Side-chain swaps in a minibinder against the Rhodospirillales periplasmic heavy metal sensor

Target sequence: MIGAGSLAAVEQPYASLDQRPIKALSDADIDDYLNGRGMSLALAAELNGHPGPRHVLDLAESLRLTVEQRRLAETLFAEMQAEAIALGERIVAEEAALDRQFAEATADAGTIADAADRIGRLGGALRAVHLRTHVSMRAALTAGQLAAYDRLRGYGPPTGGEPGNAGQTGHGDHGGHN

Starting binder sequence: RSPEDQRELDGAEARFIEATRVLLKAKKDRKASGNDGPRMERDSRALSRAKAQFQRAKDELWEALQK

Co-folded model of the target and the binder:
């Protein structure tokens, strides 16, 4: 009798991704770029005491924002979103052009270096837009509001009085958001 | 690149981004419309048109970039 052998499963991590309109970008990536979403680009600010205007506005009542603070946060958000959308549109177009170079087999070391440099510079500019906006938002809040923001978002050491922390779990599943 | 060629590229890029937005919306609508019925048929046709628009805009962008 022939022994039943296990065949190693062939991993197909990119299955069906060759049907994407831009192979390097998921539909979700493109949607995020075209709508100026945060894409975790400002986590260095968010997780180090520099909140962004979107989440500050979401917590406006809890933070007791003044009328002027709310108006400033709205302005900061709108300006950041407009800049982020413009840069995201350019990134999507550049990724499509790079995709086409490979589809046409015209990519070479020089054209790749040039495309990667342009995409990298746009990505850096996009990240800077988000980071600068977080700096401006923090400057408009009081120390008390900043502390309340961190508490409401779940940042910082666990509180000693909270019963859930008695379980000693290391699993704080707090996603970063702009 | 000449100013005229840059204006052509900017226009092609704008049309490509618009076609991309239309395509993403059509894909989302088609995914939501189920497996049969008039909504599915309408959204299937819209997706086909969006794919054609996207391909034309992608070709236009590529042509502008070669200048």
């Amino acid at each position: 009798m022939i022994g039943a052998g296990s065949l190693a499963a062939v991993e197909q991590p990119y299955a069906s991704l060759d049907q994407r309109p831009i192979k390097a970008l998921s539909d979700a990536d493109i949607d995020d770029y075209l709508n100026g979403r945060g894409m975790s680009l400002a986590l260095a600010a968010e997780l180090n005491g520099h909140p962004g205007p979107r989440h500050v506005l979401d917590l406006a009542e809890s933070l007791r924002l003044t009328v002027e603070q709310r108006r400033l946060a709205e302005t900061l958000f709108a300006e950041m979103q407009a800049e982020a959308i413009a840069l995201g549109e350019r990134i999507v177009a550049e990724e499509a052009a790079l995709d086409r170079q490979f589809a046409e087999a015209t990519a070479d070391a020089g054209t790749i270096a040039d495309a990667a440099d342009r995409i990298g510079r746009l990505g850096g500019a996009l990240r800077a837009v988000h980071l600068r906006t977080h700096v401006s938002m923090r400057a408009a809040l009081t120390a008390g509001q900043l502390a309340a923001y961190d508490r409401l978002r779940g940042y910082g050491p666990p509180t000693g009085g909270e019963p859930g922390n008695a379980g000693q779990t290391g699993h704080g599943d707090h996603g970063g958001h702009n | 690149r000449s100013p005229e060629d840059q204006r052509e590229l900017d226009g092609a890029e704008a049309r490509f981004i618009e076609a991309t937005r239309v395509l993403l919306k059509a894909k989302k609508d088609r995914k939501a419309s189920g497996n049969d019925g008039p909504r599915m048929e309408r959204d299937s046709r819209a997706l086909s048109r969006a794919k054609a628009q996207f391909q034309r805009a992608k070709d236009e962008l590529w042509e502008a970039l070669q200048k």

All structures and binding effects described here were computed, and experiments might show something different.

1. All told, the Phe16Val mutant was predicted to bind more weakly than the starting design, which remained the template. Phe16, in binder helix 1, had covered target Val92, Ala93 and Ala96, whereas valine reached only Ala93. Contacts also shifted elsewhere, with binder Glu13 nearing the like-charged target Glu94. Valine was probably too small for this nonpolar patch.

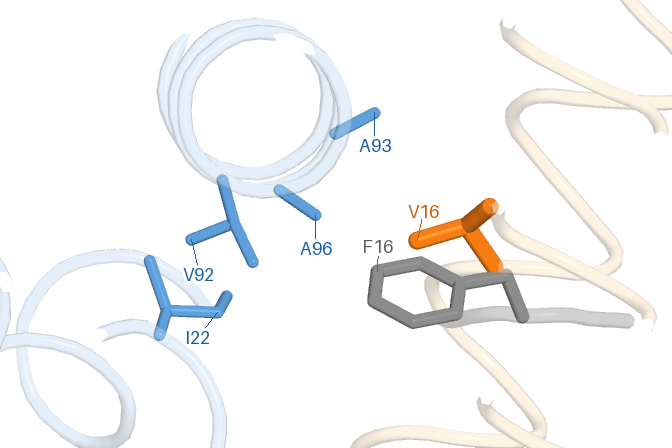
Phe16Val beside target Val92, Ala93 and Ala96, with the old side chain gray, the new one orange and target residues blue. These views use one predicted model apiece and draw its polar contacts as dashes; the text goes by what most predictions agree on, which may be fewer bonds.

2. Introducing Leu24Val in helix 1 left predicted binding about the same, and the swap was not kept. Leucine had touched target Asp27, Ile30 and Asp31, while valine retained only Ile30. A new salt bridge between binder Lys28 and target Asp31 may have offset the shorter reach.

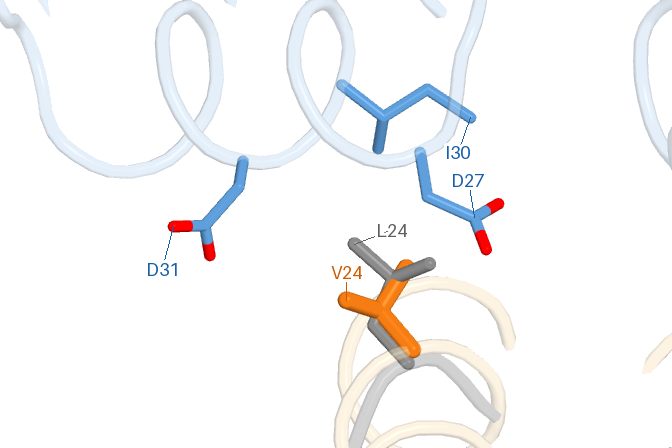
Leu24Val with target Asp27, Ile30 and Asp31.

3. Once Glu13Lys + Arg21Lys was in place, the binder was expected to hold the target far more loosely. In the template, which was retained, helix 1 placed Glu13 against target Ala93, while Arg21 formed a salt bridge with target Glu89, lay against target Leu34 and hydrogen-bonded to its backbone. The mutant could not be placed reliably on the target, so no contacts showed which swap mattered.

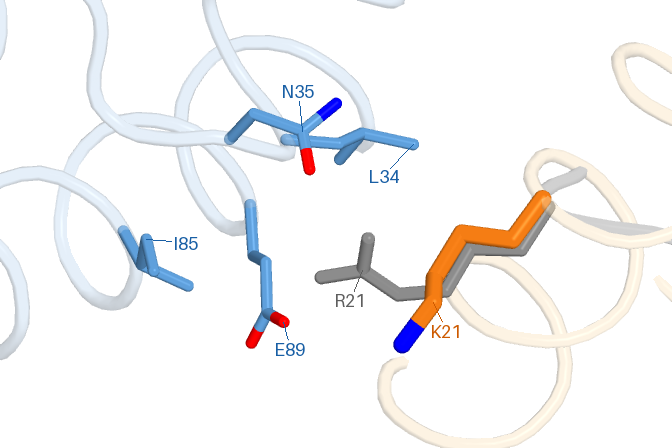
Arg21Lys laid onto the template's pose, with target Leu34, Asn35, Ile85 and Glu89.

4. Against the target, the Leu23Ala form was predicted to perform on a par with the template, and it was not adopted. Leu23 in helix 1 had rested on Pro21 in a target loop, whereas alanine made no lasting contact. That nonpolar contact apparently contributed little.

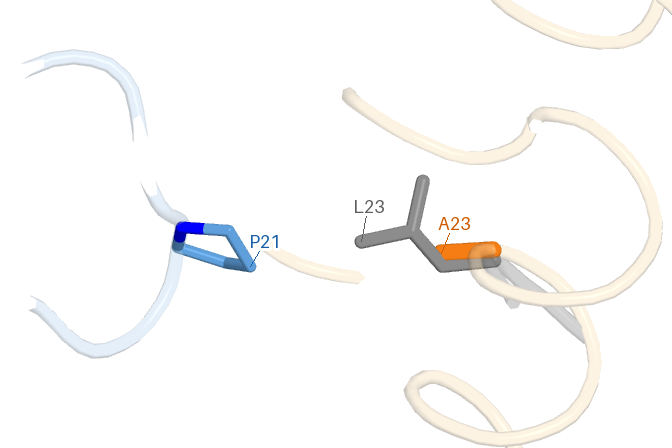
Leu23Ala with target Pro21.

5. Overall, the Phe54Tyr + Leu61Tyr mutant was computed to bind more strongly, and it became the template. Both swaps lay in helix 2. Tyr54 kept the ring contact with target Pro21 and added a hydrogen bond to its backbone, while Tyr61 sat against target Ala93 as leucine had. The new bond or the broader aromatic side chain at 61 could have helped, but the pair did not separate them.

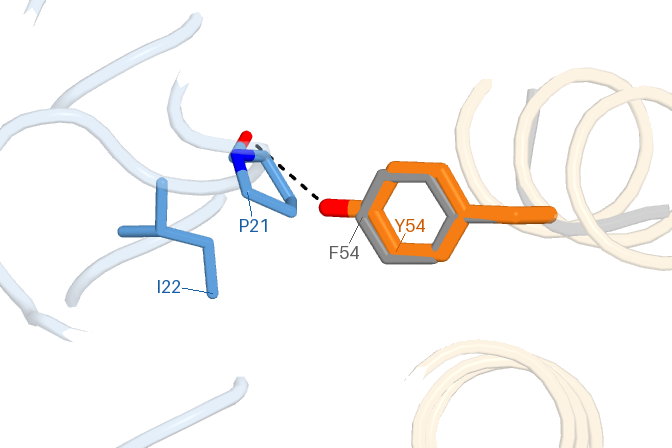
Phe54Tyr with target Pro21 and Ile22.

6. Introducing Ile17Leu + Leu23Ile in helix 1 lowered predicted binding sharply, and neither swap was kept. Leu17 still met target Glu89 and Val92 but lost Leu34, and Ile23 lost target Pro21. A template salt bridge between binder Glu13 and target Arg90 also disappeared. Since alanine had been tolerated at 23, the altered branching at 17 was a plausible cause, though it was not tested alone.

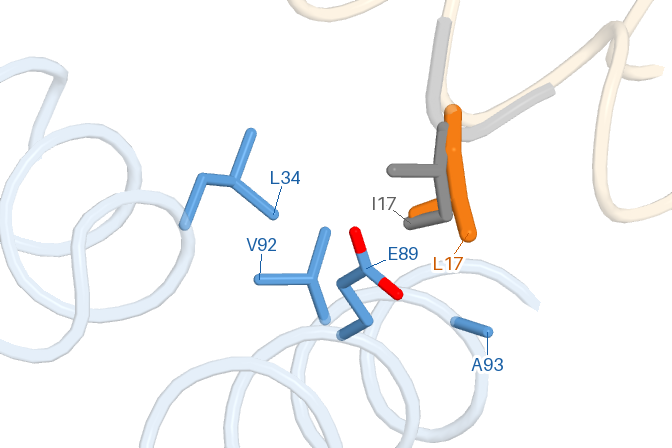
Ile17Leu with target Leu34, Glu89, Val92 and Ala93.

7. With Arg21Met + Lys28Arg in helix 1, the modelled binder held the target much more loosely, so the template stood. Methionine stayed against target Leu34 but lost both the hydrogen bond to its backbone and the salt bridge to target Glu89. Arg28 only grazed target Asp31, where lysine had made no stable contact, and binder Trp62 picked up target Ala97. The lost polar contacts at 21 seemed the likelier cause.

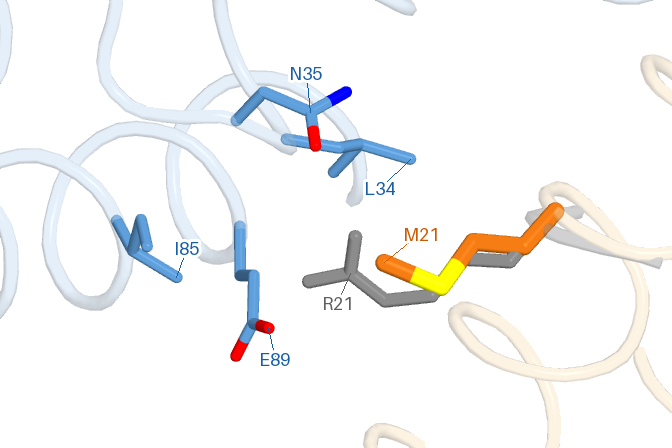
Arg21Met with target Leu34, Asn35, Ile85 and Glu89.

8. The Arg21Ile form was predicted to perform far worse than the template and was dropped. No dependable bound arrangement emerged, so its contacts were unknown. An isoleucine side chain could supply neither arginine's charge pairing with target Glu89 nor its hydrogen bond to target Leu34, and this single swap suggested that the position needed a long, positive side chain.

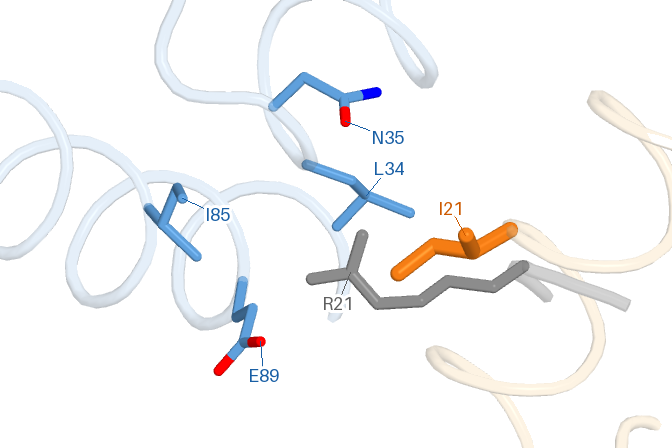
Arg21Ile with target Leu34, Asn35, Ile85 and Glu89.

9. All told, the Arg21Lys + Tyr54Leu mutant was expected to bind much like the template, which stayed. Lysine preserved the salt bridge to target Glu89 and the contact with target Leu34, and leucine still met target Pro21, but each position lost its hydrogen bond to the target backbone. Other binder residues may have compensated, as Lys58 now bonded to the Pro21 backbone and Phe16 regained target Val92.

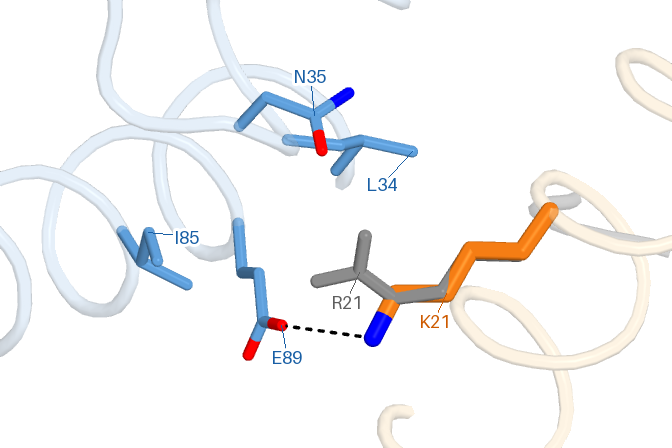
Arg21Lys with target Leu34, Asn35, Ile85 and Glu89.

10. Introducing Arg21Lys + Leu23Ile lowered computed binding, and the pair was discarded. Lys21 again paired with target Glu89, but this time it had no hold on target Leu34, and Ile23 slipped off target Pro21. Keeping the charge at 21 was apparently not enough when these other contacts went, although the share of each swap was unclear.

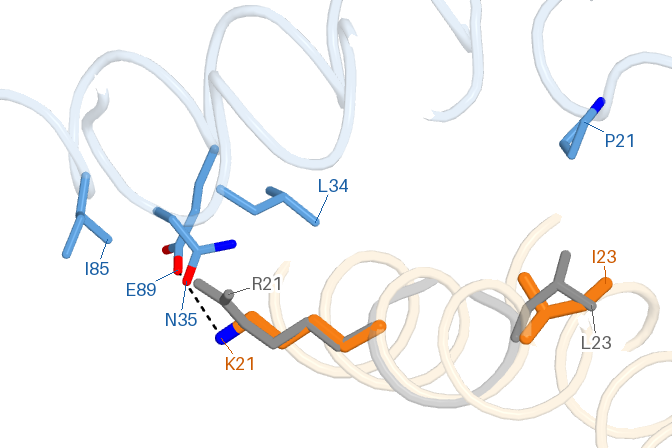
Arg21Lys + Leu23Ile with target Pro21, Leu34 and Glu89.

11. Once Tyr61Phe was made in helix 2, the binder was predicted to hold the target much as before, and the template kept tyrosine. Either ring lay against target Ala93, which suggested that the hydroxyl added little.

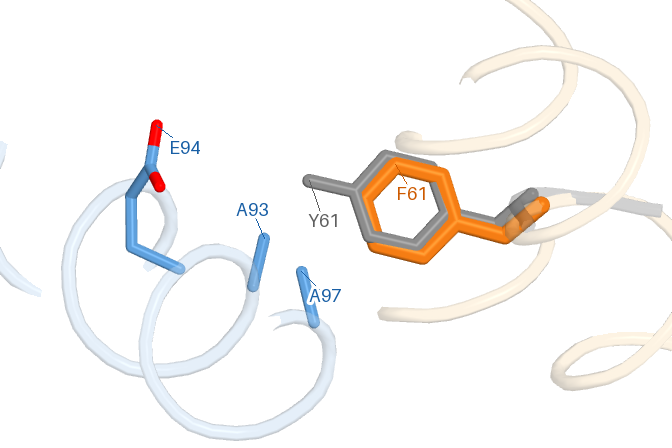
Tyr61Phe with target Ala93, Glu94 and Ala97.

12. Against the target, the Lys58Glu form was predicted to perform better than the template, and replaced it. Lys58 in helix 2 had just brushed target Arg100, another positive residue. Glutamate settled against that arginine and formed a salt bridge, so turning repulsion into attraction probably explained the gain. Elsewhere, binder Thr20 gained contact with target Leu34, and binder Tyr54 lost its hydrogen bond to target Pro21.

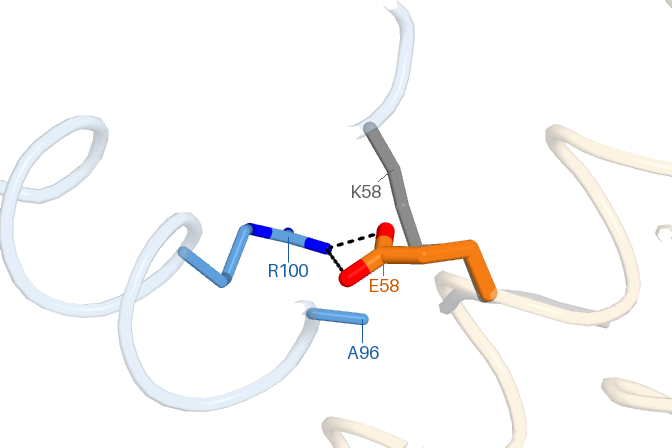
Lys58Glu with target Ala96 and Arg100.

13. On balance, the Glu13Ile + Tyr54Phe mutant was computed to bind about as well as the new template and was not carried forward. Glu13 had touched target Ala93 and formed a salt bridge with target Arg90, whereas isoleucine merely skimmed Ala93. Phe54 stayed on target Pro21. Binder Tyr61 gained a hydrogen bond to the Ala93 backbone and a contact with target Ala97, perhaps making up for the lost bridge.

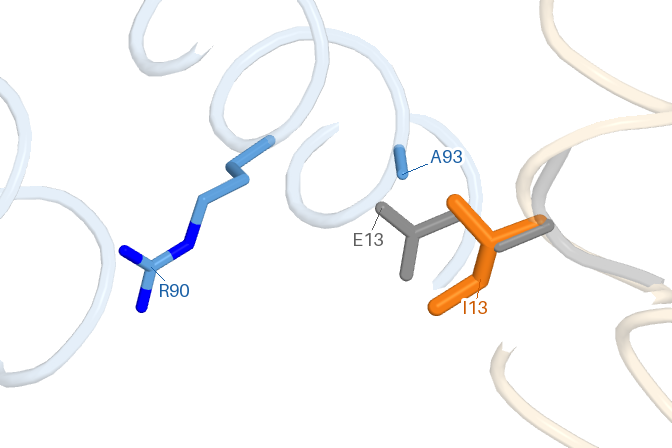
Glu13Ile with target Arg90 and Ala93.

14. Introducing Tyr54Phe + Glu58Tyr left predicted binding essentially intact, and the template was unchanged. Phe54 again met target Pro21. Tyr58 gave up the salt bridge but lay along target Arg100 and Ala96 and hydrogen-bonded to the Ala96 backbone, while binder Tyr61 bonded to the backbone of target Ala93. These contacts may have stood in for the charge pair.

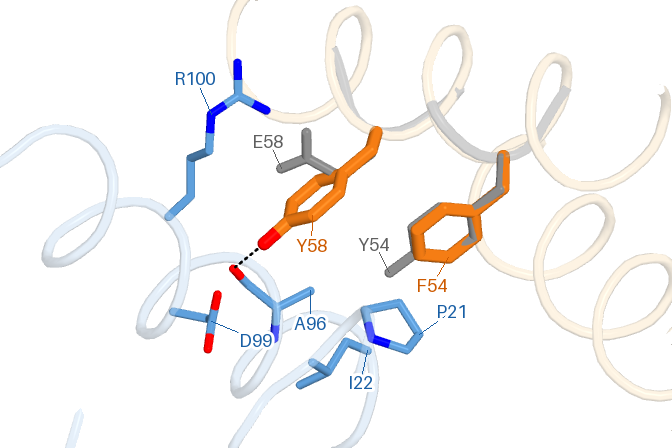
Tyr54Phe + Glu58Tyr with target Pro21, Ala96 and Arg100.

15. With Tyr61Ser + Trp62Leu in helix 2, the binder was expected to hold the target far more loosely, and the mutant was dropped. Ser61 lost target Ala93. Trp62 had spanned target Arg100, Gln101 and Glu104, but leucine reached only Arg100. Binder Glu13, Thr20 and Glu58 also lost packing, so removing both large rings probably loosened the wider interface.

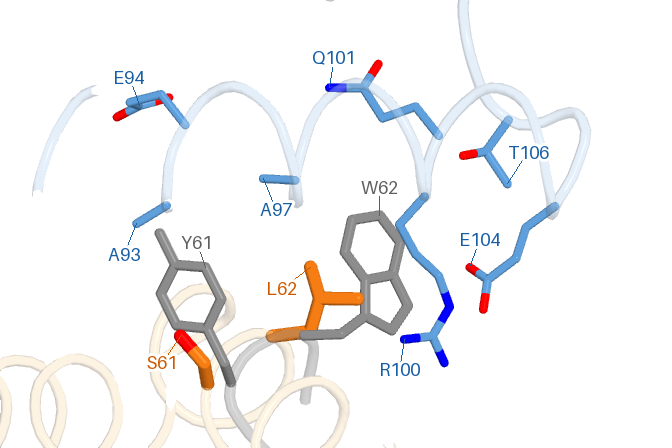
Tyr61Ser + Trp62Leu with target Ala93, Arg100, Gln101 and Glu104.

16. The Tyr61Phe form, now made with Glu58 present, was predicted to perform on a par with the template, which again kept tyrosine. The contact with target Ala93 survived, so the hydroxyl appeared dispensable in this background too.

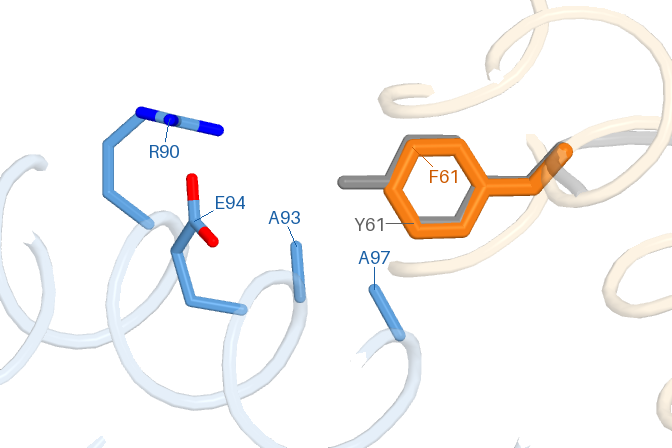
Tyr61Phe with target Arg90, Ala93, Glu94 and Ala97.

17. All told, the Glu13Gln + Glu58Trp mutant was modelled as binding far more weakly and was not kept. Gln13 retained target Ala93 but lost Arg90, and Trp58 touched target Arg100 without a salt bridge. Binder Thr20 left target Leu34, while binder Trp62 gained target Ala97 and traded packing against target Glu104 for a hydrogen bond. Each salt bridge had been spared without clear cost in mutants 13 and 14, so losing both together, or a poor fit of the bulky tryptophan, may have been responsible.

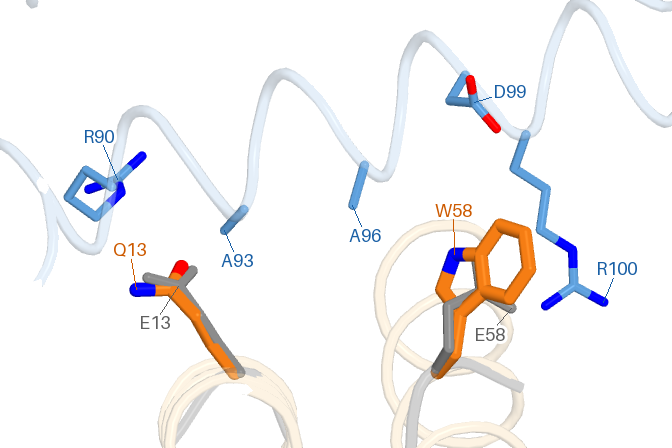
Glu13Gln + Glu58Trp with target Arg90, Ala93 and Arg100.

The best design was mutant 12, carrying Phe54Tyr + Lys58Glu + Leu61Tyr. It was predicted to bind far better than the starting design, and its interface was modelled with confidence.

Final binder sequence: RSPEDQRELDGAEARFIEATRVLLKAKKDRKASGNDGPRMERDSRALSRAKAQYQRAEDEYWEALQK

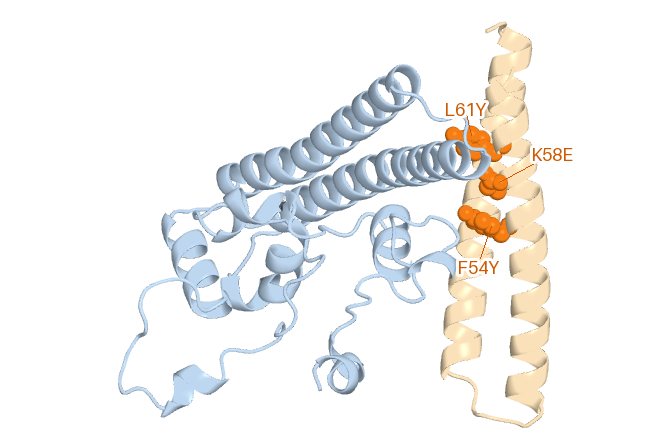
The whole final complex, with the target pale blue, the binder pale orange and the side chains changed by Phe54Tyr + Lys58Glu + Leu61Tyr as orange spheres.

For this target, the predictions favored a nonpolar center bordered by matched charges. On binder helix 1, that meant a large ring at 16 over target Ala93 and Ala96, and probably isoleucine at 17 against target Leu34 and Val92. Position 21 called for a long, positive side chain reaching target Glu89 and Leu34. Arginine was the safest choice, since lysine was tolerated in only one of its pairings.

On helix 2, the predictions favored glutamate over lysine at 58, where it joined binder Asp59 in pairing with target Arg100, although tyrosine also served in one double mutant. They supported a ring at 61, either tyrosine or phenylalanine, together with tryptophan at 62. Binder positions 23, 24 and 54 were more forgiving, accepting alanine, valine, and phenylalanine or leucine, respectively.

The predictions argued against shrinking binder Phe16, putting a nonpolar residue at 21, or facing target Arg100 with a positive charge. On the evidence of paired swaps only, they also disfavored leucine at 17, isoleucine at 23, removing the rings at 61 and 62 together, and giving up the acids at 13 and 58 at once.